Shaping a nanobody against a Roseiflexus response regulator receiver protein

The target, a response regulator receiver protein from Roseiflexus, possibly one domain of it: MDDSTQSALILTVDVNKRNLALLTQVLHQAGYRTLSAATIAALDQALEEPISLALIDVSGFGADIWQRCQRFHERAIPLLVISARQSAALQQASIAYGARGVLVKPVIIRELLGLIRSLLQ

The starting binder, a nanobody of 118 residues: QVKLEESGGGLVQAGGSLRLSCAASGSDFRRLAMGWFRQAPGKEREFVADIFISSGFIYYADSVKGRFTIYRDNYKNTVYLQMNSLKPEDTAVYYCNAIEKDTRKNYWGQGTQVTVSS

Co-folded model of the target and the binder:
């Protein structure tokens, strides 16, 4: 197993703590390390960690979340955006802030894990 | 180049306790995100616990919550895993892992065997 794909640190961001707990369980079972943030303040603290990939559910955050997404782009950290809705505005914002993909809820776990493996190569 | 050396494994009866140690060298210890994984015979390696750099964020696998405690000693450049109320299903080789902040590279120790008898 490639150590960079198995042991990589994945940041998960979501206002909904139950979603964070679910993702944590899924990612841990896949062999990843996880760090969770339910607020912008927690996200800002997490940015000090050696994050290899970010999963950000933008639902429930204001415009401030996109400013944080830009910081991942600046650091060349792959970003996957999760949203309740697909829209042209979401696609344009995601591209503008350097997201490597967009997942619309409900998230298919097999699809998510496949994308993560691909981006960590 | 980060080097990790685990110790503290052994044979213990169910309900007993062990403390694993992972000494790190070759990098600034305060810039390492540290964790423990384990691999039982015939199984894939699984996450056990993490202790992160700047925030003191600590995470546990559900199977060990309330029984295991991870902590670090910056003076000794060592992370510990205190394992209490051990069960036979905790039997595994335990591996220390570090992620270096600046490079995001992963480093693994050689592993230490923990065997819990019924």
């Amino acid at each position: 197993m490639d150590d960079s794909t198995q042991s990589a640190l994945i940041l998960t961001v979501d206002v909904n703590k139950r979603n964070l707990a679910l993702l944590t369980q899924v990612l841990h079972q896949a062999g990843y390390r996880t760090l969770s943030a339910a607020t912008i303040a927690a996200l800002d603290q997490a940015l000090e960690e050696p994050i290899s990939l970010a999963l950000i559910d933008v639902s429930g955050f204001g415009a401030d979340i996109w400013q944080r997404c830009q910081r991942f782009h600046e650091r060349a950290i792959p970003l996957l955006v999760i949203s309740a809705r697909q829209s042209a505005a979401l696609q344009q914002a995601s591209i503008a802030y350097g997201a490597r993909g967009v997942l619309v809820k409900p998230v298919i776990i097999r699809e998510l894990l496949g994308l993560i493996r691909s981006l960590l190569q | 180049q980060v080097k990790l050396e685990e110790s503290g494994g052994g044979l213990v009866q169910a309900g007993g306790s062990l403390r694993l140690s992972c000494a790190a060298s070759g990098s600034d210890f305060r810039r390492l995100a540290m964790g423990w994984f384990r691999q039982a015979p015939g199984k894939e390696r699984e996450f056990v616990a993490d202790i992160f750099i700047s925030s003191g964020f600590i995470y546990y696998a559900d199977s060990v919550k309330g029984r295991f405690t991870i902590y670090r000693d910056n003076y000794k450049n060592t992370v510990y895993l205190q394992m209490n109320s051990l069960k036979p299903e905790d039997t595994a080789v335990y591996y220390c892992n570090a992620i270096e902040k600046d490079t995001r590279k992963n480093y693994w120790g050689q592993g230490t065997q923990v065997t819990v008898s019924s």

The site spans the target's strand residues L9, R33 and L35, its loop residues E49 and P50, and helical residues including S7, H28 and E48. The nanobody meets it with all three binding loops, CDR1 to CDR3, and part of its framework. Numbering runs sequentially along each chain rather than by an antibody scheme, and residues belong to the binder unless marked as the target's.

All structures and outcomes here are computed, not measured, and real binding may differ. Each variant is made from, and compared with, the best design so far, called the working design.

Q: True or false: M34I in CDR1 and G56S in CDR2 would cost the binder some of its binding.

A: False; it is predicted to gain binding. Position 34 only grazes target R33 as either methionine or isoleucine, and position 56 has no lasting contact before or after. The contacts do not explain the gain. Both changes enter the working design.

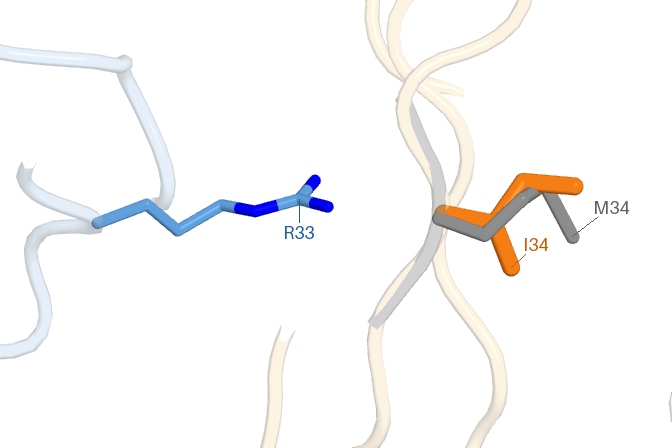
M34I beside target R33, with the old side chain gray, the new one orange and the target's residues blue. Here and below, any dashes link polar atoms that lie close in one sampled model; the text counts only contacts that most of the models share.

Q: Suppose I99Y and K101N were present in CDR3. Would this become a poorer binder?

A: Yes, a far poorer one in the prediction. I99 rests against target R33 and P50, while K101 forms a salt bridge and a hydrogen bond with target E48. Tyrosine adds bulk and asparagine removes the charge. Either might matter, but the variant cannot be placed reliably, so its contacts are unknown.

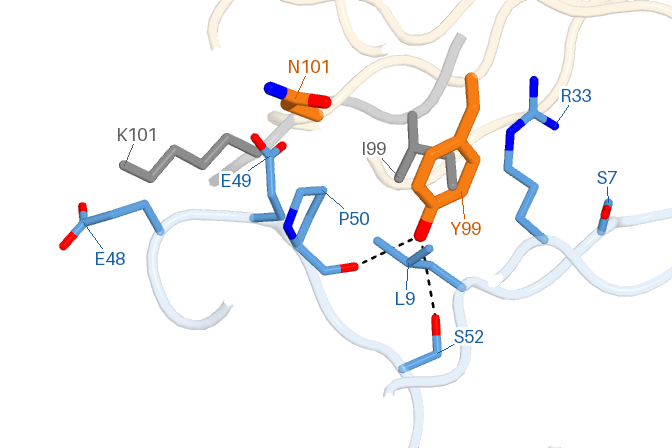
I99Y and K101N near target R33, E48, E49 and P50.

Q: Categorise D50S with I53S, both in CDR2: affinity-enhancing, affinity-reducing or affinity-neutral?

A: Affinity-reducing, by a large predicted margin. D50 pairs its negative charge with target R33, which the neutral serine hardly reaches. Position 53 gives up its packing and backbone hydrogen bond with target E49, and K101 loses its salt bridge. Several links fail together, so neither change alone can be blamed.

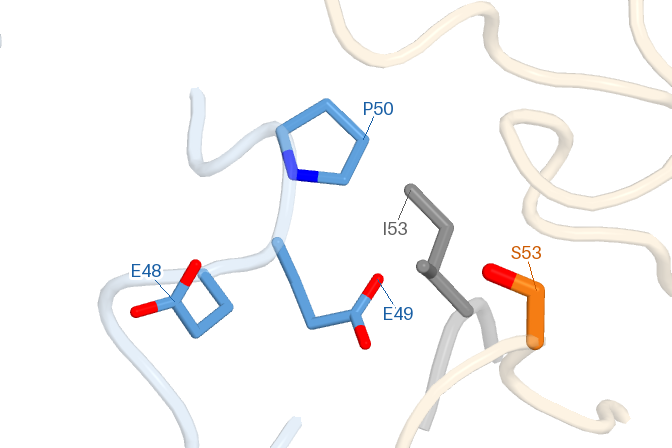
I53S beside target E48, E49 and P50.

Q: Plainly, do S54P and F57Y in CDR2 help or harm binding?

A: They harm predicted binding. The backbone hydrogen bond from S54 to target E49 disappears, probably because proline has no amide hydrogen to donate. F57 lies against target L35, Q45 and A46, whereas tyrosine keeps only the first of these.

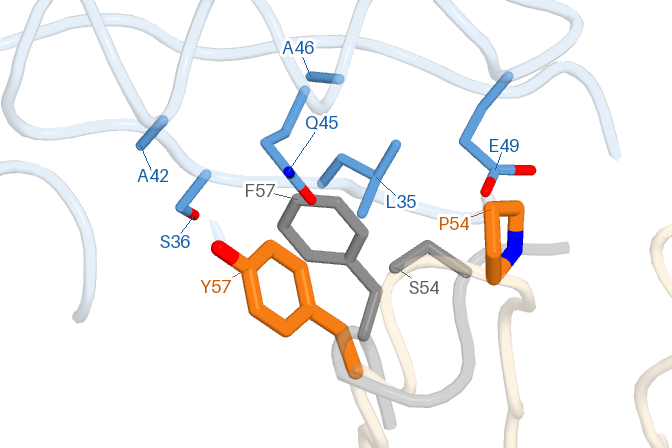
S54P and F57Y near target L35, Q45, A46 and E49.

Q: After G35H in CDR1 and F52L in CDR2, how well does this binder bind?

A: Much less well, the prediction suggests. Leucine still meets target L9, L35 and E49, as phenylalanine does. Histidine adds packing and a hydrogen bond to target R33, which glycine only skims, but D50 loses its salt bridge to that arginine. The new contact may displace a more valuable one.

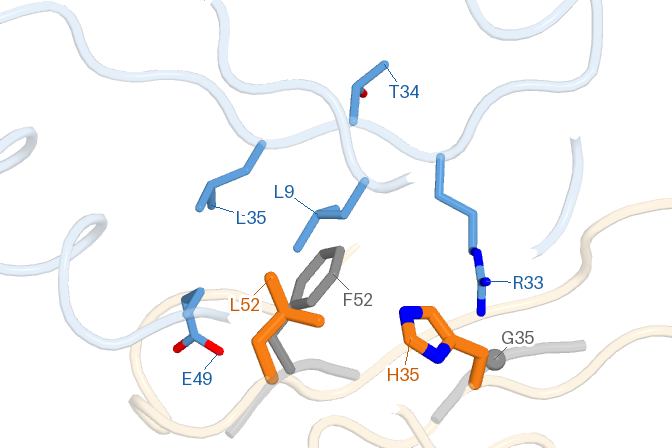
G35H and F52L among target L9, R33, L35 and E49.

Q: True or false: with I99W and R104N in CDR3, the binder no longer binds as well as the working design.

A: True, it is expected to bind far less well. I99 and R104 both lean on target P50, and I99 also meets target R33. The variant has no trustworthy placement. Tryptophan may be too bulky here, as tyrosine may be, though shortening R104 could also contribute.

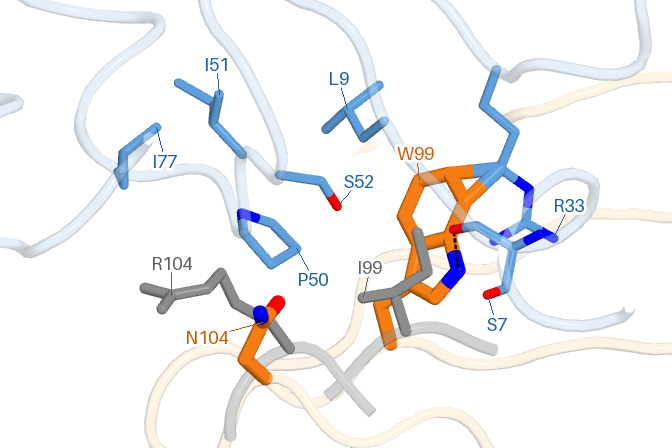
I99W and R104N near target R33, P50, I51 and I77.

Q: True or false: A33H and G35T in CDR1 would cost the binder some binding.

A: True, much of the predicted binding is lost. A33 sits against target P50 and hydrogen-bonds through its backbone to target R33, which G35 lightly touches. Enlarging both small residues may crowd this area, but the variant's position is too uncertain to tell.

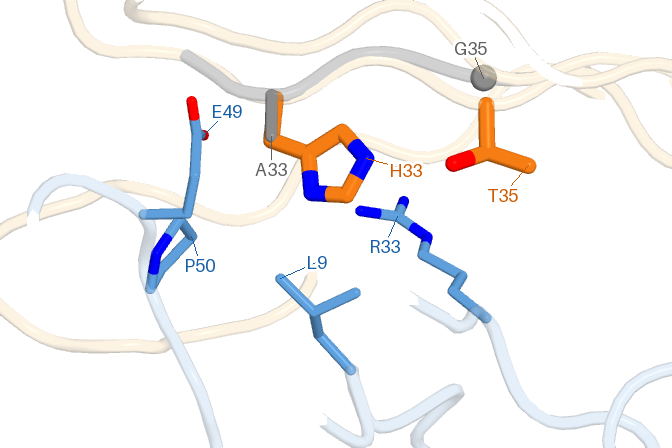
A33H and G35T near target L9, R33, E49 and P50.

Q: Suppose G35D in CDR1 and N106Q in CDR3 were present. Would the binder be poorer?

A: Yes, far poorer as modelled, with no dependable bound arrangement. N106 hydrogen-bonds to target S7, and the longer glutamine may not suit that spacing. Aspartate might seem a natural partner for nearby target R33, but the spot occupied by G35 may have little room for a side chain.

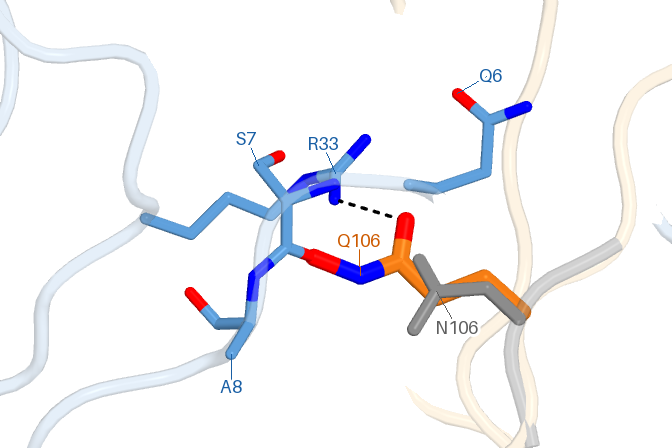
N106Q beside target Q6, S7, A8 and R33.

Q: Categorise A33I in CDR1 with F57K in CDR2: affinity-enhancing, affinity-reducing or affinity-neutral?

A: Affinity-enhancing, by prediction. Isoleucine keeps alanine's contacts with target R33 and P50 and offers the proline more nonpolar surface. Lysine largely gives up the packing of F57, and I53 and S54 let go of target E49. In exchange, F47 and N97 gain contacts with target R33, and D62 meets target Q25. A closer fit around the arginine may outweigh the losses. Both changes are carried forward.

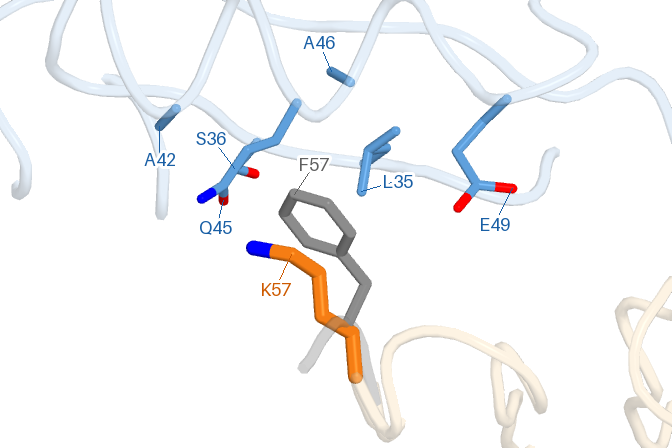
F57K near target L35, Q45, A46 and E49.

Q: Plainly, does I33A with S55P in CDR2 help or harm binding?

A: It harms computed binding. Alanine keeps the same partners as isoleucine, while proline loses the faint contact of S55 with target E49. I53 and S54 regain their bonds to that glutamate, and the new contacts of F47, D62 and N97 vanish. This reversal suggests that I33 promotes the fit around target R33, although neither variant isolates it.

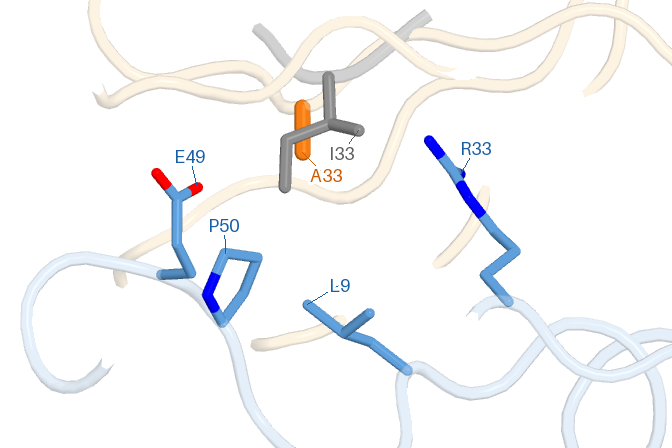
I33A beside target L9, R33, E49 and P50.

Q: After I33W and F52L, how well does this binder bind?

A: Far less well than before, according to the prediction. Tryptophan keeps the contacts of I33, reaches target L9 and hydrogen-bonds to target E49. Leucine, however, loses the hold F52 has on target L9 and L35, and Y59, K101 and R104 each lose a polar link. The large ring may intrude on its neighbours.

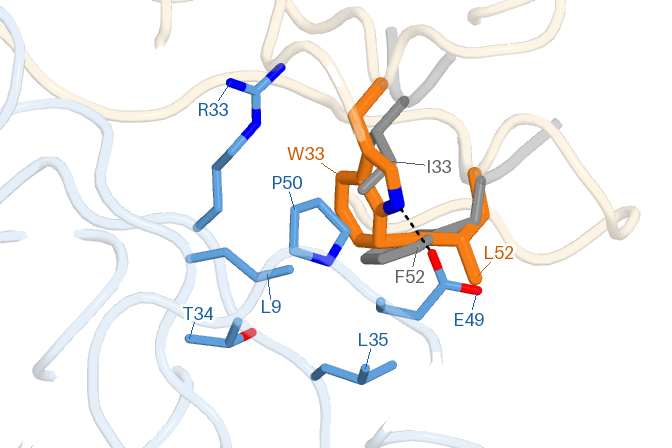
I33W and F52L among target L9, R33, L35, E49 and P50.

Q: True or false: with Y59K in CDR2 and K101R in CDR3, the binder falls short of the working design.

A: False; it is expected to bind about as well. K101 by now pairs with target E49 and rests on target P50. Arginine does both and adds a hydrogen bond to the backbone of target E48. Lysine at 59 loses tyrosine's packing on target L35 and its bond to target S36. The effects may cancel or may both be small, and the working design stays as it is.

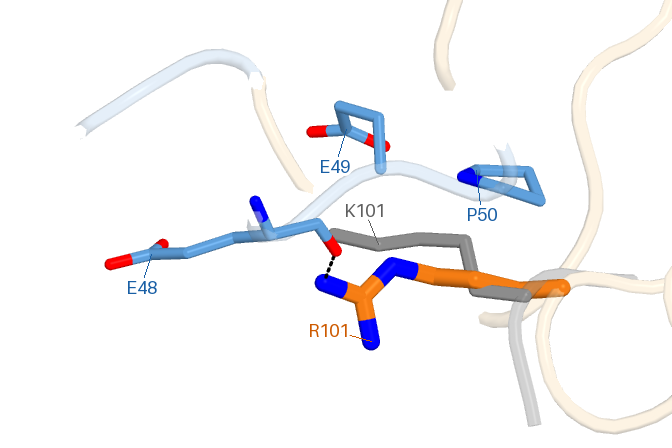
K101R beside target E48, E49 and P50.

Q: True or false: I34D and D50E would cost the binder some binding.

A: True, and the predicted loss is large. Glutamate keeps the salt bridge to target R33 and adds hydrogen bonds to target H28 and T34. D34 gains a backbone bond to the arginine, while F47 and N97 each lose a contact with it. The contacts do not readily explain so large a drop. Position 34 usually faces a nanobody's core, where a charge could be costly.

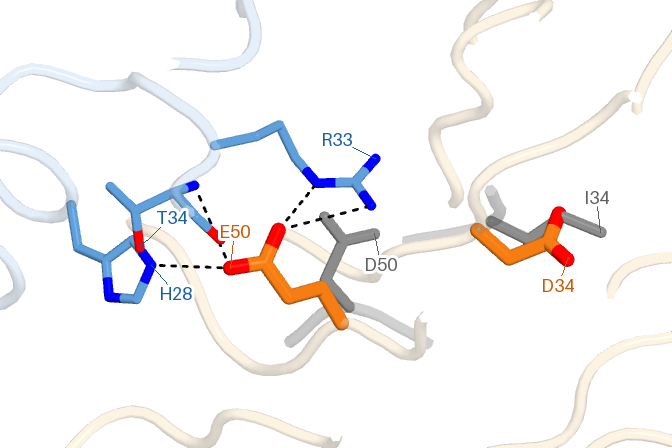
I34D and D50E near target H28, R33 and T34.

Q: Suppose N97F and I99W were present in CDR3. Would the binder be poorer?

A: Yes, far poorer in the model. N97 hydrogen-bonds to target R33 through both side chain and backbone, and I99 packs against the same arginine. Phenylalanine cannot supply that side-chain bond, and two large rings may not fit. No reliable complex emerges to confirm either idea.

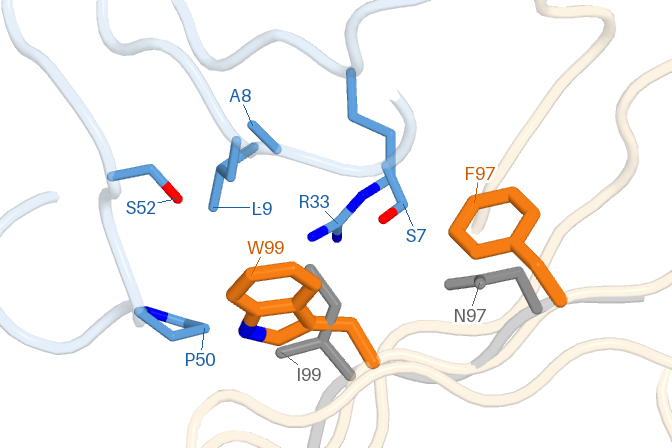
N97F and I99W near target S7, L9, R33 and P50.

Q: Categorise I34Y with N106L: affinity-enhancing, affinity-reducing or affinity-neutral?

A: Strongly affinity-reducing, as computed. Leucine trades the hydrogen bond between N106 and target S7 for packing on target S4. Tyrosine, like I34, only brushes target R33. The cause could be the missing bond or extra bulk within the nanobody.

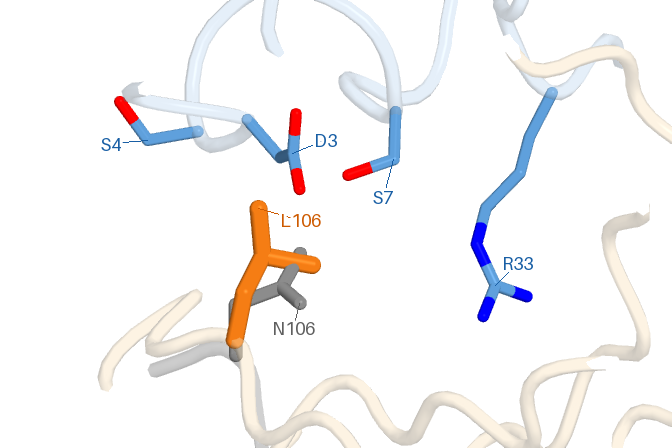
N106L near target D3, S4, S7 and R33.

Q: Plainly, do F52H and S55Y help or harm binding?

A: They are predicted to harm it. Histidine still covers target L9 and L35 but loses the packing of F52 on target E49, and tyrosine finds no steady partner where S55 just reaches that glutamate. A smaller, more polar ring probably suits the two leucines less well.

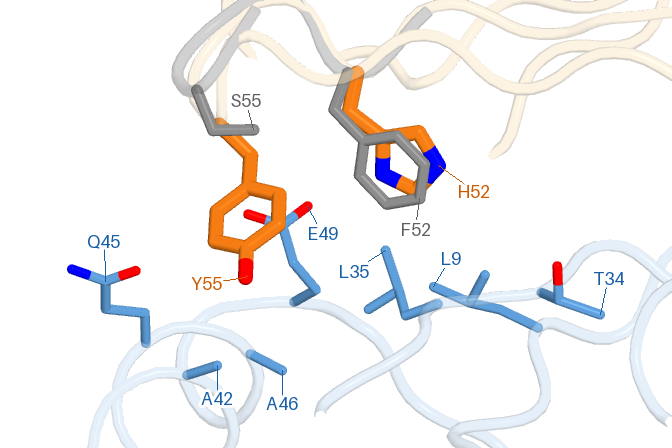
F52H and S55Y near target L9, L35, Q45 and E49.

Q: After R30S in CDR1 and I58T in CDR2, how well does this binder bind?

A: Better than before, the prediction says. Neither position holds a contact with the target, before or after. Elsewhere, framework residues F37 and E46 gain packing on target G31 and Q29 respectively, while I33 and Y59 each lose a hydrogen bond and D62 leaves target Q25. The effect seems indirect, and the contacts leave its cause open. Both changes are kept.

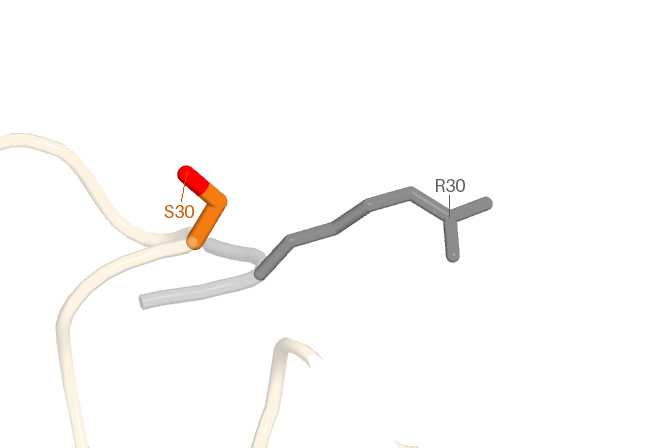
R30S, with no target residue close enough to be drawn.

Q: True or false: with F52N and N97Y, the binder no longer binds as well as the working design.

A: True, its modelled binding is far weaker. F52N replaces the ring covering target L9 and L35 with a small polar group, and N97Y replaces a compact hydrogen-bonding partner of target R33 with a bulky one. Both are plausible mismatches, but the variant cannot be positioned with confidence.

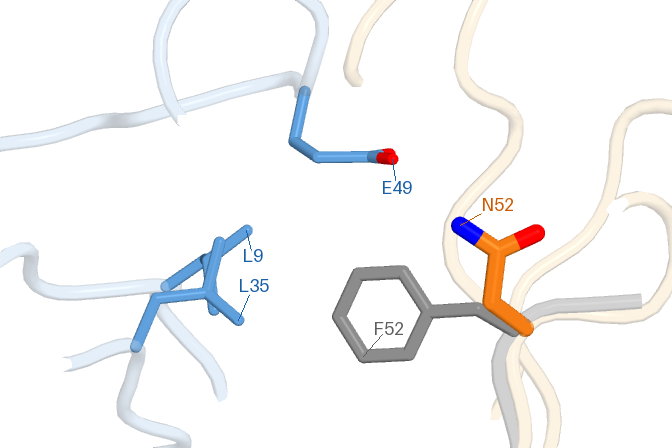
F52N near target L9, L35 and E49, with the variant laid onto the earlier design's pose.

The best design overall carries R30S, A33I, M34I, G56S, F57K and I58T. It is predicted to bind far better than the start, and its interface is modelled with confidence.

Its sequence: QVKLEESGGGLVQAGGSLRLSCAASGSDFSRLIIGWFRQAPGKEREFVADIFISSSKTYYADSVKGRFTIYRDNYKNTVYLQMNSLKPEDTAVYYCNAIEKDTRKNYWGQGTQVTVSS

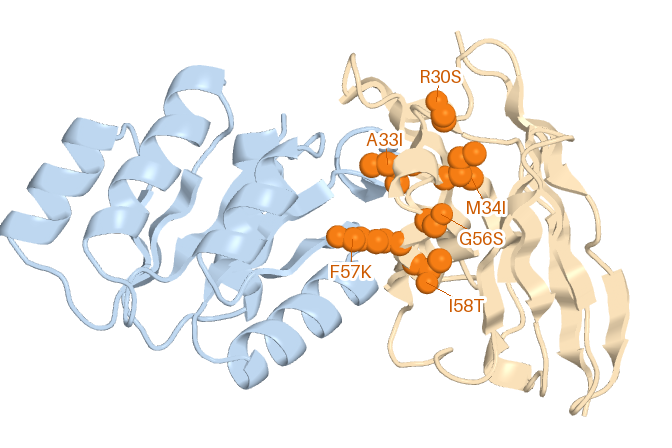
The whole final complex, with the target pale blue, the binder pale orange and the side chains that differ from the start as orange spheres.

What, then, does this target want? Changes come in pairs throughout, so lessons about single positions are inferences. The predictions favor a binder that surrounds target R33, with aspartate at 50 for the salt bridge, asparagine at 97 for hydrogen bonds, and F37, F47 and I99 for packing. They favor phenylalanine at 52 over target L9 and L35, and medium-sized nonpolar side chains at 33 and 99 against target P50, joined by R104. They also favor a positive charge at 101, lysine or arginine, facing target E49, and asparagine at 106 bonding to target S7. Position 57 can do without its aromatic ring.

The predictions disfavor variants with rings at 33, 97 or 99, a side chain in place of G35, a charged or aromatic residue at 34, proline at 54 or 55, or a replacement for D50 or F52. Added contacts alone do not ensure better predicted binding: the favored designs keep their hold on target R33, L9, L35 and P50 without crowding them.